# A nanobody against an arrestin-like domain from Sorangium cellulosum

The target was an arrestin-like N-terminal domain-containing protein from Sorangium cellulosum.

Target sequence: MAGRARRRGDRARRGRAVSARATIDLAGDRASYEAGEELAGVVRLTTLPGRPVPRVELAVLWLTEGRGSTDTGVVHAEVLTEGQQEAPAEGFSFRARLPLLPRSYRGDLIEIRWLVRVRCSAGLMKDDLIYDQPIIVR

Starting nanobody: DVQLVESGGGVVQPGGSLRLSCVASGYTIRNSDMGWYRQAPGKEREKVAHINVFSSAEYADSAKGRFTISRDESKNTVYLQMNSLRPEDTAAYYCRAFNWVGRDYYWGQGTLVTVSS

Here is the predicted structure of the unmutated complex.
């Protein structure tokens, strides 16, 4: 059974029950940053009762969108936990220094967007659960 | 479209070595986490090795010291060098990709490794 697997259940986008949900709370409730500045925040996780916390990973990345192919740059990535019995009450803290380039940009032909992205393992044969927090890098 | 194609599997005696390759097409591995997984008959698929976008590698306890994951972005290829093979390494080996842009994962078809005397 070769090739790509793209898993899209009927309930994937309409609030289907999931083993974990994540929120990304940026320090100071900020959404906009200067290039070169440190970005900080906390990832808070909620799991179904009796279910352990899965492996959780975080990245800070930019991507291009527009008329051409999509490109991306991952500027920070870390494993917040390999998995554990309970989510910590304080959540999972993270810090990342933003590079000097690229900056957020919206033009006629291309857009550069920045985001903090969390992925939670949902099981080996299932798509990971993805949670995003947009930011602006000036 | 995205395709991952594994090769390099075969039959080898205990103590032998194999090098698996996973060639990606329609997809650049530069911005992706890549991994090798295996599934023996009657068992669940398990992680063997993982390499992130910064080339940091992780290994399952069963693979540490014997297996090495690496990537060659110029050939859009991920490798698994397997040394000191044991009969319990017998399995289908699968390449997996996760691009941080997308919300989906990709799997190859697998390549069979048989370790027997």
């Amino acid at each position: 059974m070769a090739g790509r697997a793209r898993r899209r259940g009927d309930r994937a986008r309409r609030g289907r029950a999931v083993s974990a949900r994540a929120t990304i709370d940026l320090a100071g409730d900020r959404a906009s940053y200067e290039a070169g500045e440190e970005l900080a925040g906390v990832v808070r996780l909620t799991t179904l009762p009796g279910r352990p916390v899965p492996r959780v990973e975080l990245a800070v990345l930019w991507l291009t969108e527009g008329r051409g192919s999509t490109d991306t740059g991952v500027v920070h990535a870390e494993v917040l936990t390999e998995g554990q019995q309970e989510a910590p009450a304080e959540g999972f803290s993270f810090r990342a220094r933003l590079p000097l380039l690229p900056r957020s940009y919206r033009g006629d032909l291309i857009e550069i967007r920045w985001l903090v992205r969390v992925r939670c393992s949902a099981g080996l044969m299932k798509d990971d659960l993805i949670y995003d927090q947009p930011i602006i890098v000036r | 479209d995205v395709q991952l194609v594994e090769s390099g599997g075969g039959v080898v005696q205990p103590g032998g070595s194999l090098r698996l390759s996973c060639v990606a097409s329609g997809y650049t591995i530069r911005n992706s986490d890549m991994g090798w997984y295996r599934q023996a008959p009657g068992k669940e698929r398990e992680k063997v090795a993982h390499i992130n976008v910064f080339s940091s590698a992780e290994y399952a306890d069963s693979a540490k010291g014997r297996f090495t994951i690496s990537r060659d972005e110029s050939k859009n290829t991920v490798y698994l060098q397997m040394n000191s093979l044991r009969p319990e390494d017998t399995a289908a080996y699968y390449c997996r990709a996760f691009n941080w842009v997308g919300r989906d994962y990709y799997w190859g078809q697998g390549t069979l490794v048989t370790v027997s005397s």

Residues are numbered sequentially along each chain, without an antibody numbering scheme. All structures were modelled, and every gain, loss or preservation of binding was computed rather than measured.

The starting design sat across the target's strands. Its CDR3 placed Trp100 against target Glu57, Ala59, Leu61, Val74, Arg117 and Arg119, while CDR1 and CDR2 followed the strand from Thr72 to Ala77. The framework touched target Leu124 and the N-terminus. Each variant was built on, and compared with, the current lead, initially this design.

## The strand face and its charged flank

Glu58Asn with Phe98Glu was predicted to weaken binding. Binder Glu58 had formed a salt bridge with target Arg55, and Phe98 had packed against target Arg119 and Ile130. The edits removed a complementary charge and put a carboxylate where a ring had covered nonpolar surface. Either could have been costly, but the variant could not be placed reliably.

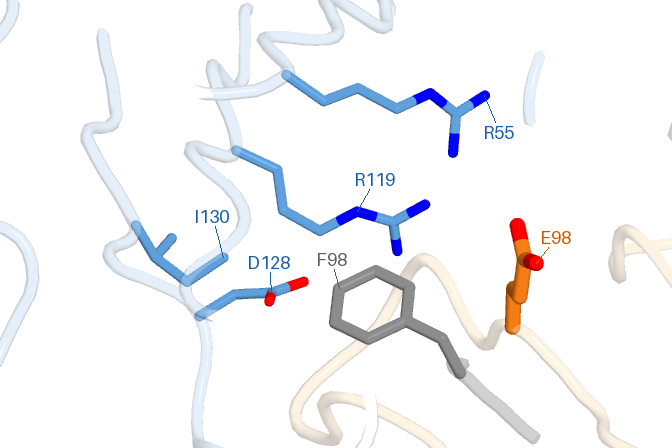
Phe98Glu is shown with target Arg55, Arg119, Asp128 and Ile130, with the old side chain gray, the new one orange and target residues blue. Each close-up shows one of several predicted models, with close polar atoms joined by dashes; the description keeps to bonds found in a majority of the models.

Predicted affinity also fell with Asn31Arg, Phe54His, Phe98Glu and Trp100Met. In the lead, Asn31 hydrogen-bonded to the backbone of target Thr72, Phe54 lay along target Val74 to Ala77, and Phe98 and Trp100 covered the area around target Arg119. No dependable pose emerged. Replacing three aromatic side chains at once plausibly sacrificed too much packing.

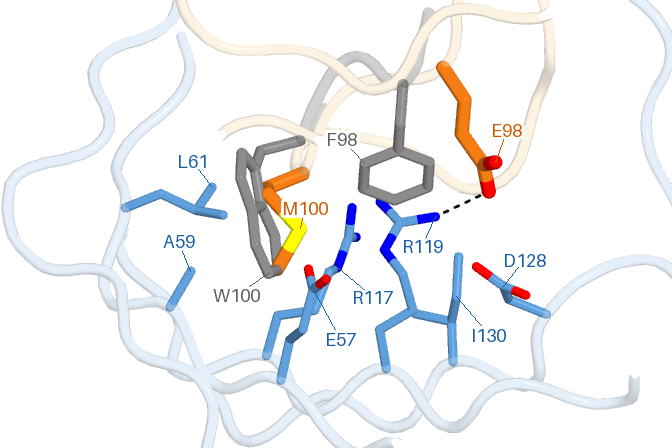
Trp100Met and Phe98Glu are shown with target Glu57, Ala59, Leu61, Arg117, Arg119 and Ile130.

Asn31Thr with Tyr106Ile left predicted binding about the same. Thr31 gave up the hydrogen bond to the target Thr72 backbone but packed against Thr72 and Val74. Binder Arg30 picked up a bond to that backbone, perhaps compensating, and Arg103 gained packing on target Arg117. Neither side chain at binder position 106 made lasting contact. The lead was unchanged.

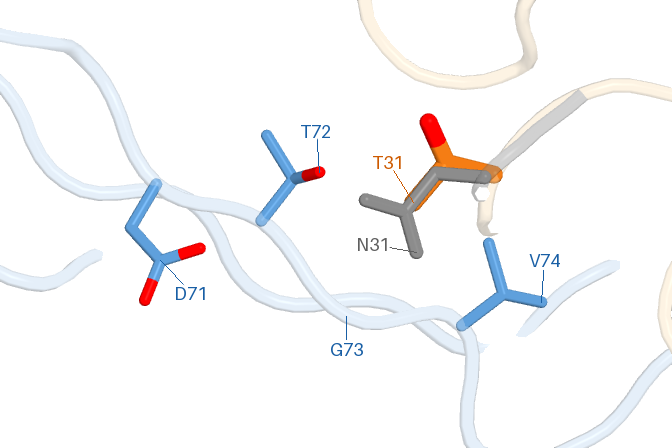
Asn31Thr is shown with target Asp71, Thr72, Gly73 and Val74.

With Phe98Ile and Tyr105Val, predicted binding was weaker. Binder Tyr105 had rested on target Met125 to Asp127 and hydrogen-bonded to the Met125 backbone. Valine cannot make that side-chain bond, and isoleucine lacks the flat face that Phe98 had offered target Arg119 and Ile130. The variant's placement was too uncertain to separate these possibilities.

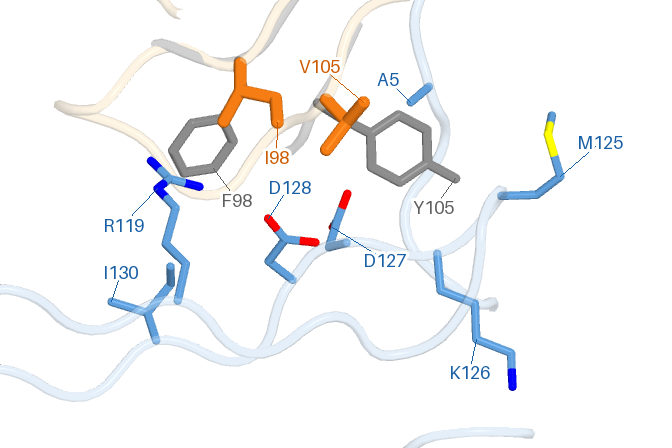
Tyr105Val and Phe98Ile are shown with target Arg119, Met125, Lys126, Asp127 and Ile130.

## CDR2 and the area around target Arg55

Val53Ile with Glu58Val lowered predicted affinity and gave no trustworthy pose. The first edit enlarged a side chain already packed against target Val74, while the second removed the charge paired with target Arg55. Both weaker variants at binder position 58 had thus lost the acid, although neither tested that loss alone.

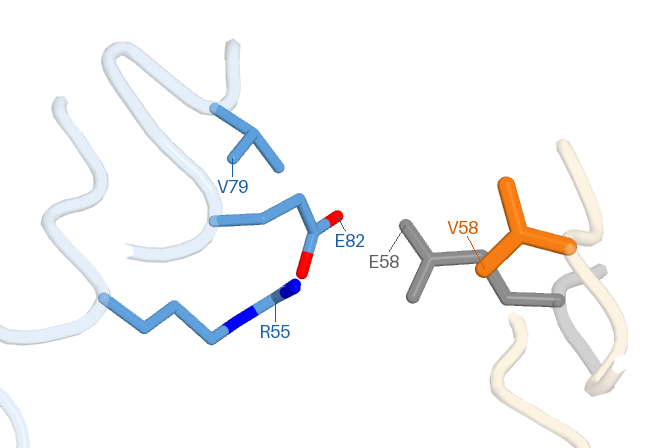
Glu58Val is shown with target Arg55, Val79 and Glu82.

Arg30Lys with Glu58Asp was predicted to strengthen binding, and the variant became the current lead. Binder position 30 had no persistent contact before or after. The shorter Asp58 kept its charge but no longer steadily engaged target Arg55 or approached the like-charged Glu82. Elsewhere, binder Asn31 gained packing and a backbone hydrogen bond at target Val74, while Tyr105 lost its bond to target Met125. The edited residues' own contacts did not explain the gain.

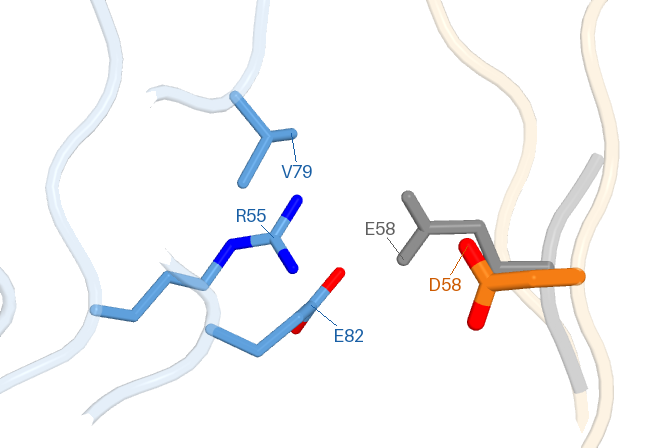
Glu58Asp is shown with target Arg55, Val79 and Glu82.

## The CDR3 tip and neighboring loops

Predicted binding was far weaker with Trp100Phe and Val101Gly. In the lead, Trp100 spanned target Glu57 to Ala59, Val74, Arg117 and Arg119, and Val101 packed against target Leu63 and Thr72. Both backbones hydrogen-bonded to target Arg117. The smaller ring and flexible glycine probably reduced packing and loosened the loop, and no convincing complex was obtained.

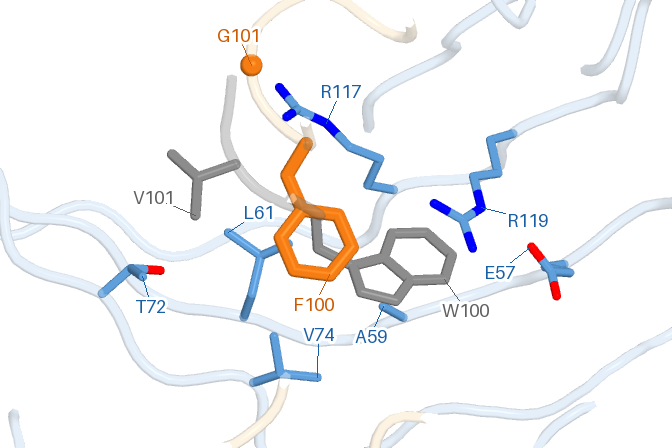
Trp100Phe and Val101Gly, laid onto the earlier design's pose, are shown with target Glu57, Ala59, Thr72, Val74, Arg117 and Arg119.

Asp33Arg with Gly102Glu caused a large fall in predicted affinity, leaving the binding mode unresolved. Binder Asp33 had formed a salt bridge with target Arg119 while lying near the like-charged Glu57. Arginine might have suited Glu57, but it brought bulk and positive charge toward Arg119. Binder Gly102 had only grazed target Arg117, so the glutamate's role was unclear.

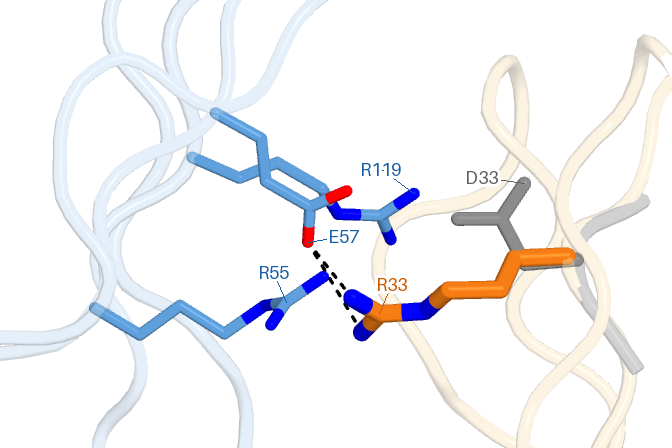
Asp33Arg is shown with target Arg55, Glu57 and Arg119.

Phe54Trp with Trp100Gln was predicted to weaken binding greatly. The first edit enlarged the ring lying along target Val74 to Ala77. The second replaced the broad indole, well suited to covering target Ala59 and the arginine side chains, with a flexible polar group. That loss seemed the likelier cause, though no reliable pose supported the inference.

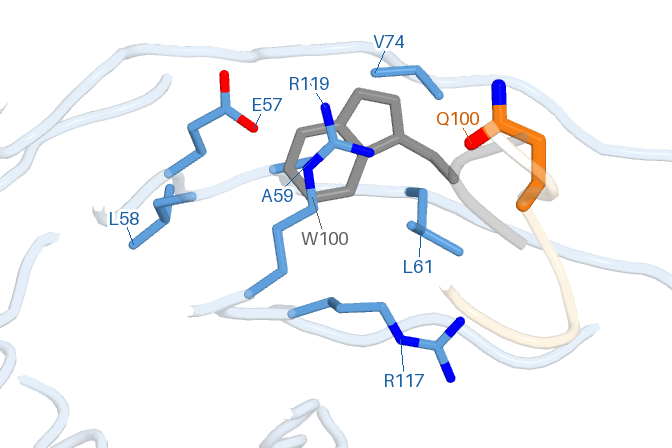
Trp100Gln, laid onto the earlier design's pose, is shown with target Glu57, Ala59, Val74, Arg117 and Arg119.

## The CDR3 base and target Arg119

Val53Pro with Arg96Tyr raised predicted affinity by a large margin, and both edits were carried forward. Binder Arg96 had only brushed target Leu124, whereas Tyr96 hydrogen-bonded to target Arg119, putting a neutral partner in place of a positive charge. Pro53 touched target Val74 more lightly than valine had, but may have stiffened CDR2. Binder Lys47 also gained a salt bridge with target Glu82, His50 a hydrogen bond to target Arg55, and Asn31 packing on target Gly73. Neither edit could be credited alone.

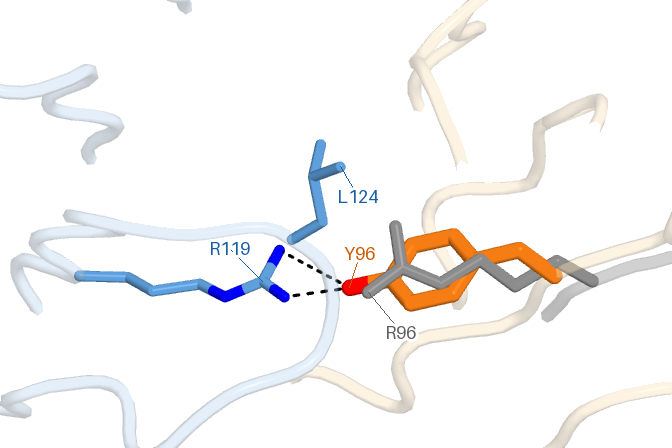
Arg96Tyr is shown with target Arg119 and Leu124.

Phe98Pro with Gly102Ala made predicted binding much weaker, and the nanobody could not be positioned with confidence. Proline removed the ring that packed against target Arg119 and Ile130 and may have distorted CDR3. Binder Gly102 had made only glancing contact, now with target Arg7.

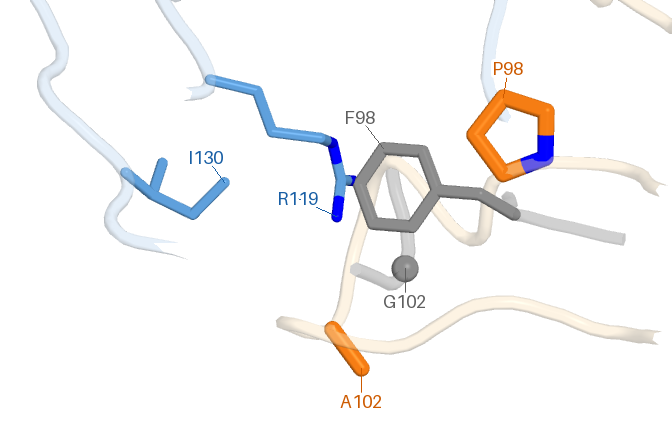
Phe98Pro and Gly102Ala are shown with target Arg119 and Ile130.

Predicted affinity fell sharply with Tyr59Asn and Tyr96Gln. Binder Tyr59 had scarcely reached target Glu82, while Tyr96 held the hydrogen bond to target Arg119. Glutamine can also accept hydrogen bonds, but may have lacked tyrosine's reach and rigidity. The modelled complex was too uncertain to show this.

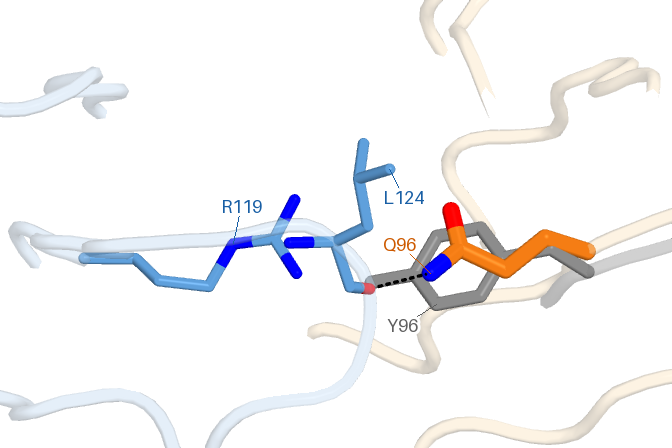
Tyr96Gln is shown with target Arg119 and Leu124.

## The N-terminal arginines and the Val74 strand

Asn31Asp, Trp100Phe, Asp104Asn and Tyr105Ala together gave far weaker predicted binding and no credible pose. Asn31 had hydrogen-bonded to target Thr72 and the Val74 backbone, and aspartate lacks its donor group. The other edits shrank the central indole, neutralized the partner in a salt bridge with target Arg7, and removed a ring packed against target Arg8. Any of these could have contributed.

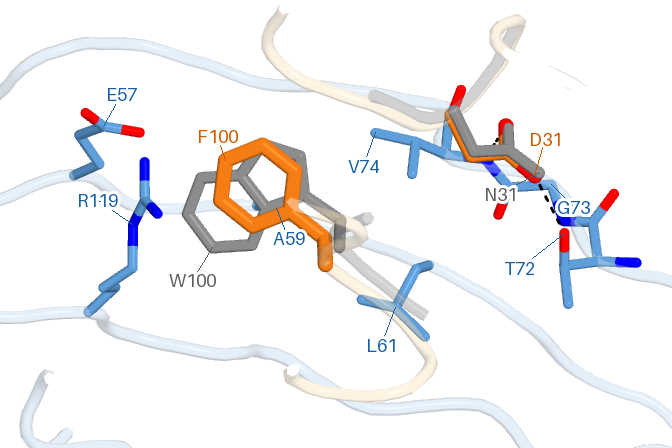
Trp100Phe and Asn31Asp are shown with target Glu57, Ala59, Thr72, Gly73, Val74 and Arg119.

Predicted binding was stronger with Asp33Ser, Phe54Leu, Gly102Thr and Tyr105Asp, and all four passed into the current lead. Where Tyr105 had simply packed against target Arg8, Asp105 added a salt bridge and hydrogen bonds to its backbone, despite lying near target Asp128. Ser33 removed a negative charge beside target Glu57. Leu54 retained packing on target Val75 and His76 but not Val74 or Ala77, and Thr102 made no steady contact.

Binder Lys30 also gained a bond to the target Thr72 backbone and Tyr106 packed against target Arg7, while Trp100 lost contact with target Val74. Better charge matching was a plausible reason for the gain, although no edit was isolated.

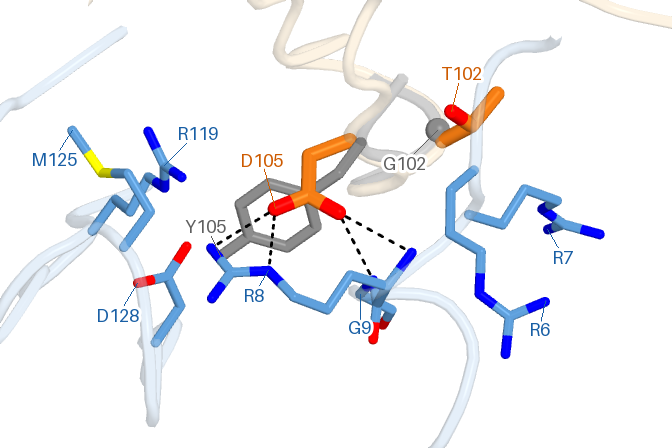
Tyr105Asp and Gly102Thr are shown with target Arg6, Arg7, Arg8, Gly9 and Asp128.

Leu54Ile with Tyr106Phe produced no clear change in predicted affinity and was not retained. Binder position 54 shifted its packing from target Val75 and His76 to His76 and Ala77. Phe106 kept contact with target Ala5 but not Arg7. The salt bridge from binder Asp105 to target Arg8 also disappeared, suggesting that this pairing was not essential.

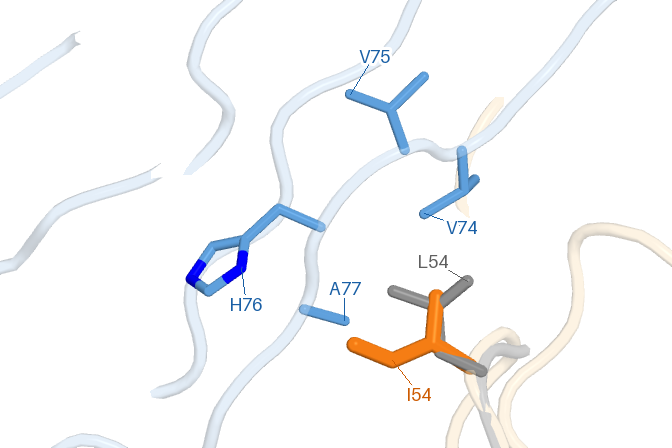
Leu54Ile is shown with target Val74, Val75, His76 and Ala77.

Asn31Ser, Pro53Gly, Tyr96Trp and Phe98Ile were together predicted to weaken binding severely. Serine shortened the side chain bonded to target Thr72 and Val74, and glycine removed proline's rigidity and its packing on Val74. Tryptophan lacked the hydroxyl available to target Arg119, and isoleucine replaced the ring over target Ile130. Without a well-defined pose, the loss could not be apportioned.

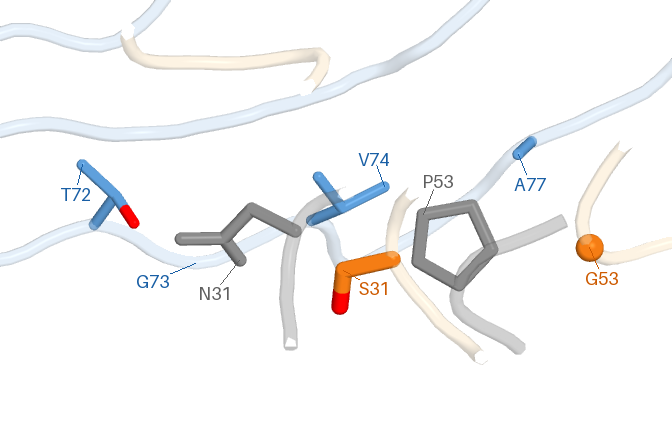
Asn31Ser and Pro53Gly are shown with target Thr72, Gly73, Val74 and Ala77.

## The complete interface

The best design carried Arg30Lys, Asp33Ser, Val53Pro, Phe54Leu, Glu58Asp, Arg96Tyr, Gly102Thr and Tyr105Asp. Its predicted binding was far stronger than that of the starting design, and its interface was modelled with confidence.

Final nanobody: DVQLVESGGGVVQPGGSLRLSCVASGYTIKNSSMGWYRQAPGKEREKVAHINPLSSADYADSAKGRFTISRDESKNTVYLQMNSLRPEDTAAYYCYAFNWVTRDDYWGQGTLVTVSS

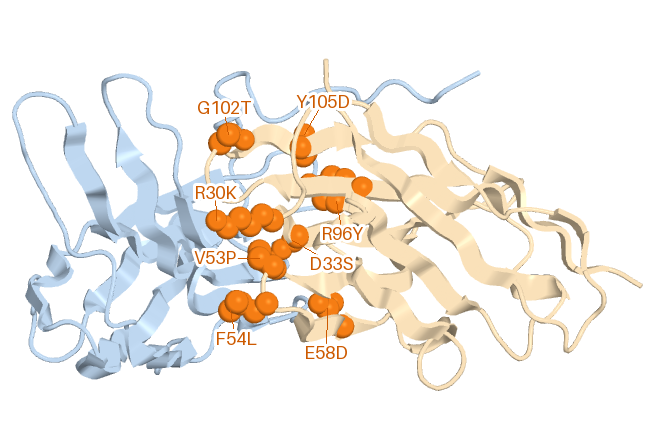
The whole final complex is shown with the target pale blue, the binder pale orange and side chains that differ from the start as orange spheres.

The predictions favored an aromatic core around target Arg119: binder Trp100 across the strands, Phe98 against target Ile130, and Tyr96 as a hydrogen-bond partner, with Val101 packing against target Leu63 and Thr72. Every variant that replaced one of these aromatics had weaker predicted binding, although each also carried other edits.

Along the target's Thr72 to Ala77 strand, the favored binder residues were a small polar one at 31 (asparagine, with threonine tolerated), proline at 53, and leucine or isoleucine at 54. Acids suited the basic flanks, with binder Asp104 and Asp105 facing target Arg7 and Arg8, and Asp58 paired with target Arg55 in the final model. Binder position 106 tolerated substitution, and a small neutral residue at 33 suited the mixed charges of target Glu57 and Arg119.

The changes to avoid, on these predictions, were adding positive charge near target Arg119, removing the acid at binder position 58, and shrinking the side chains at 98, 100 and 101.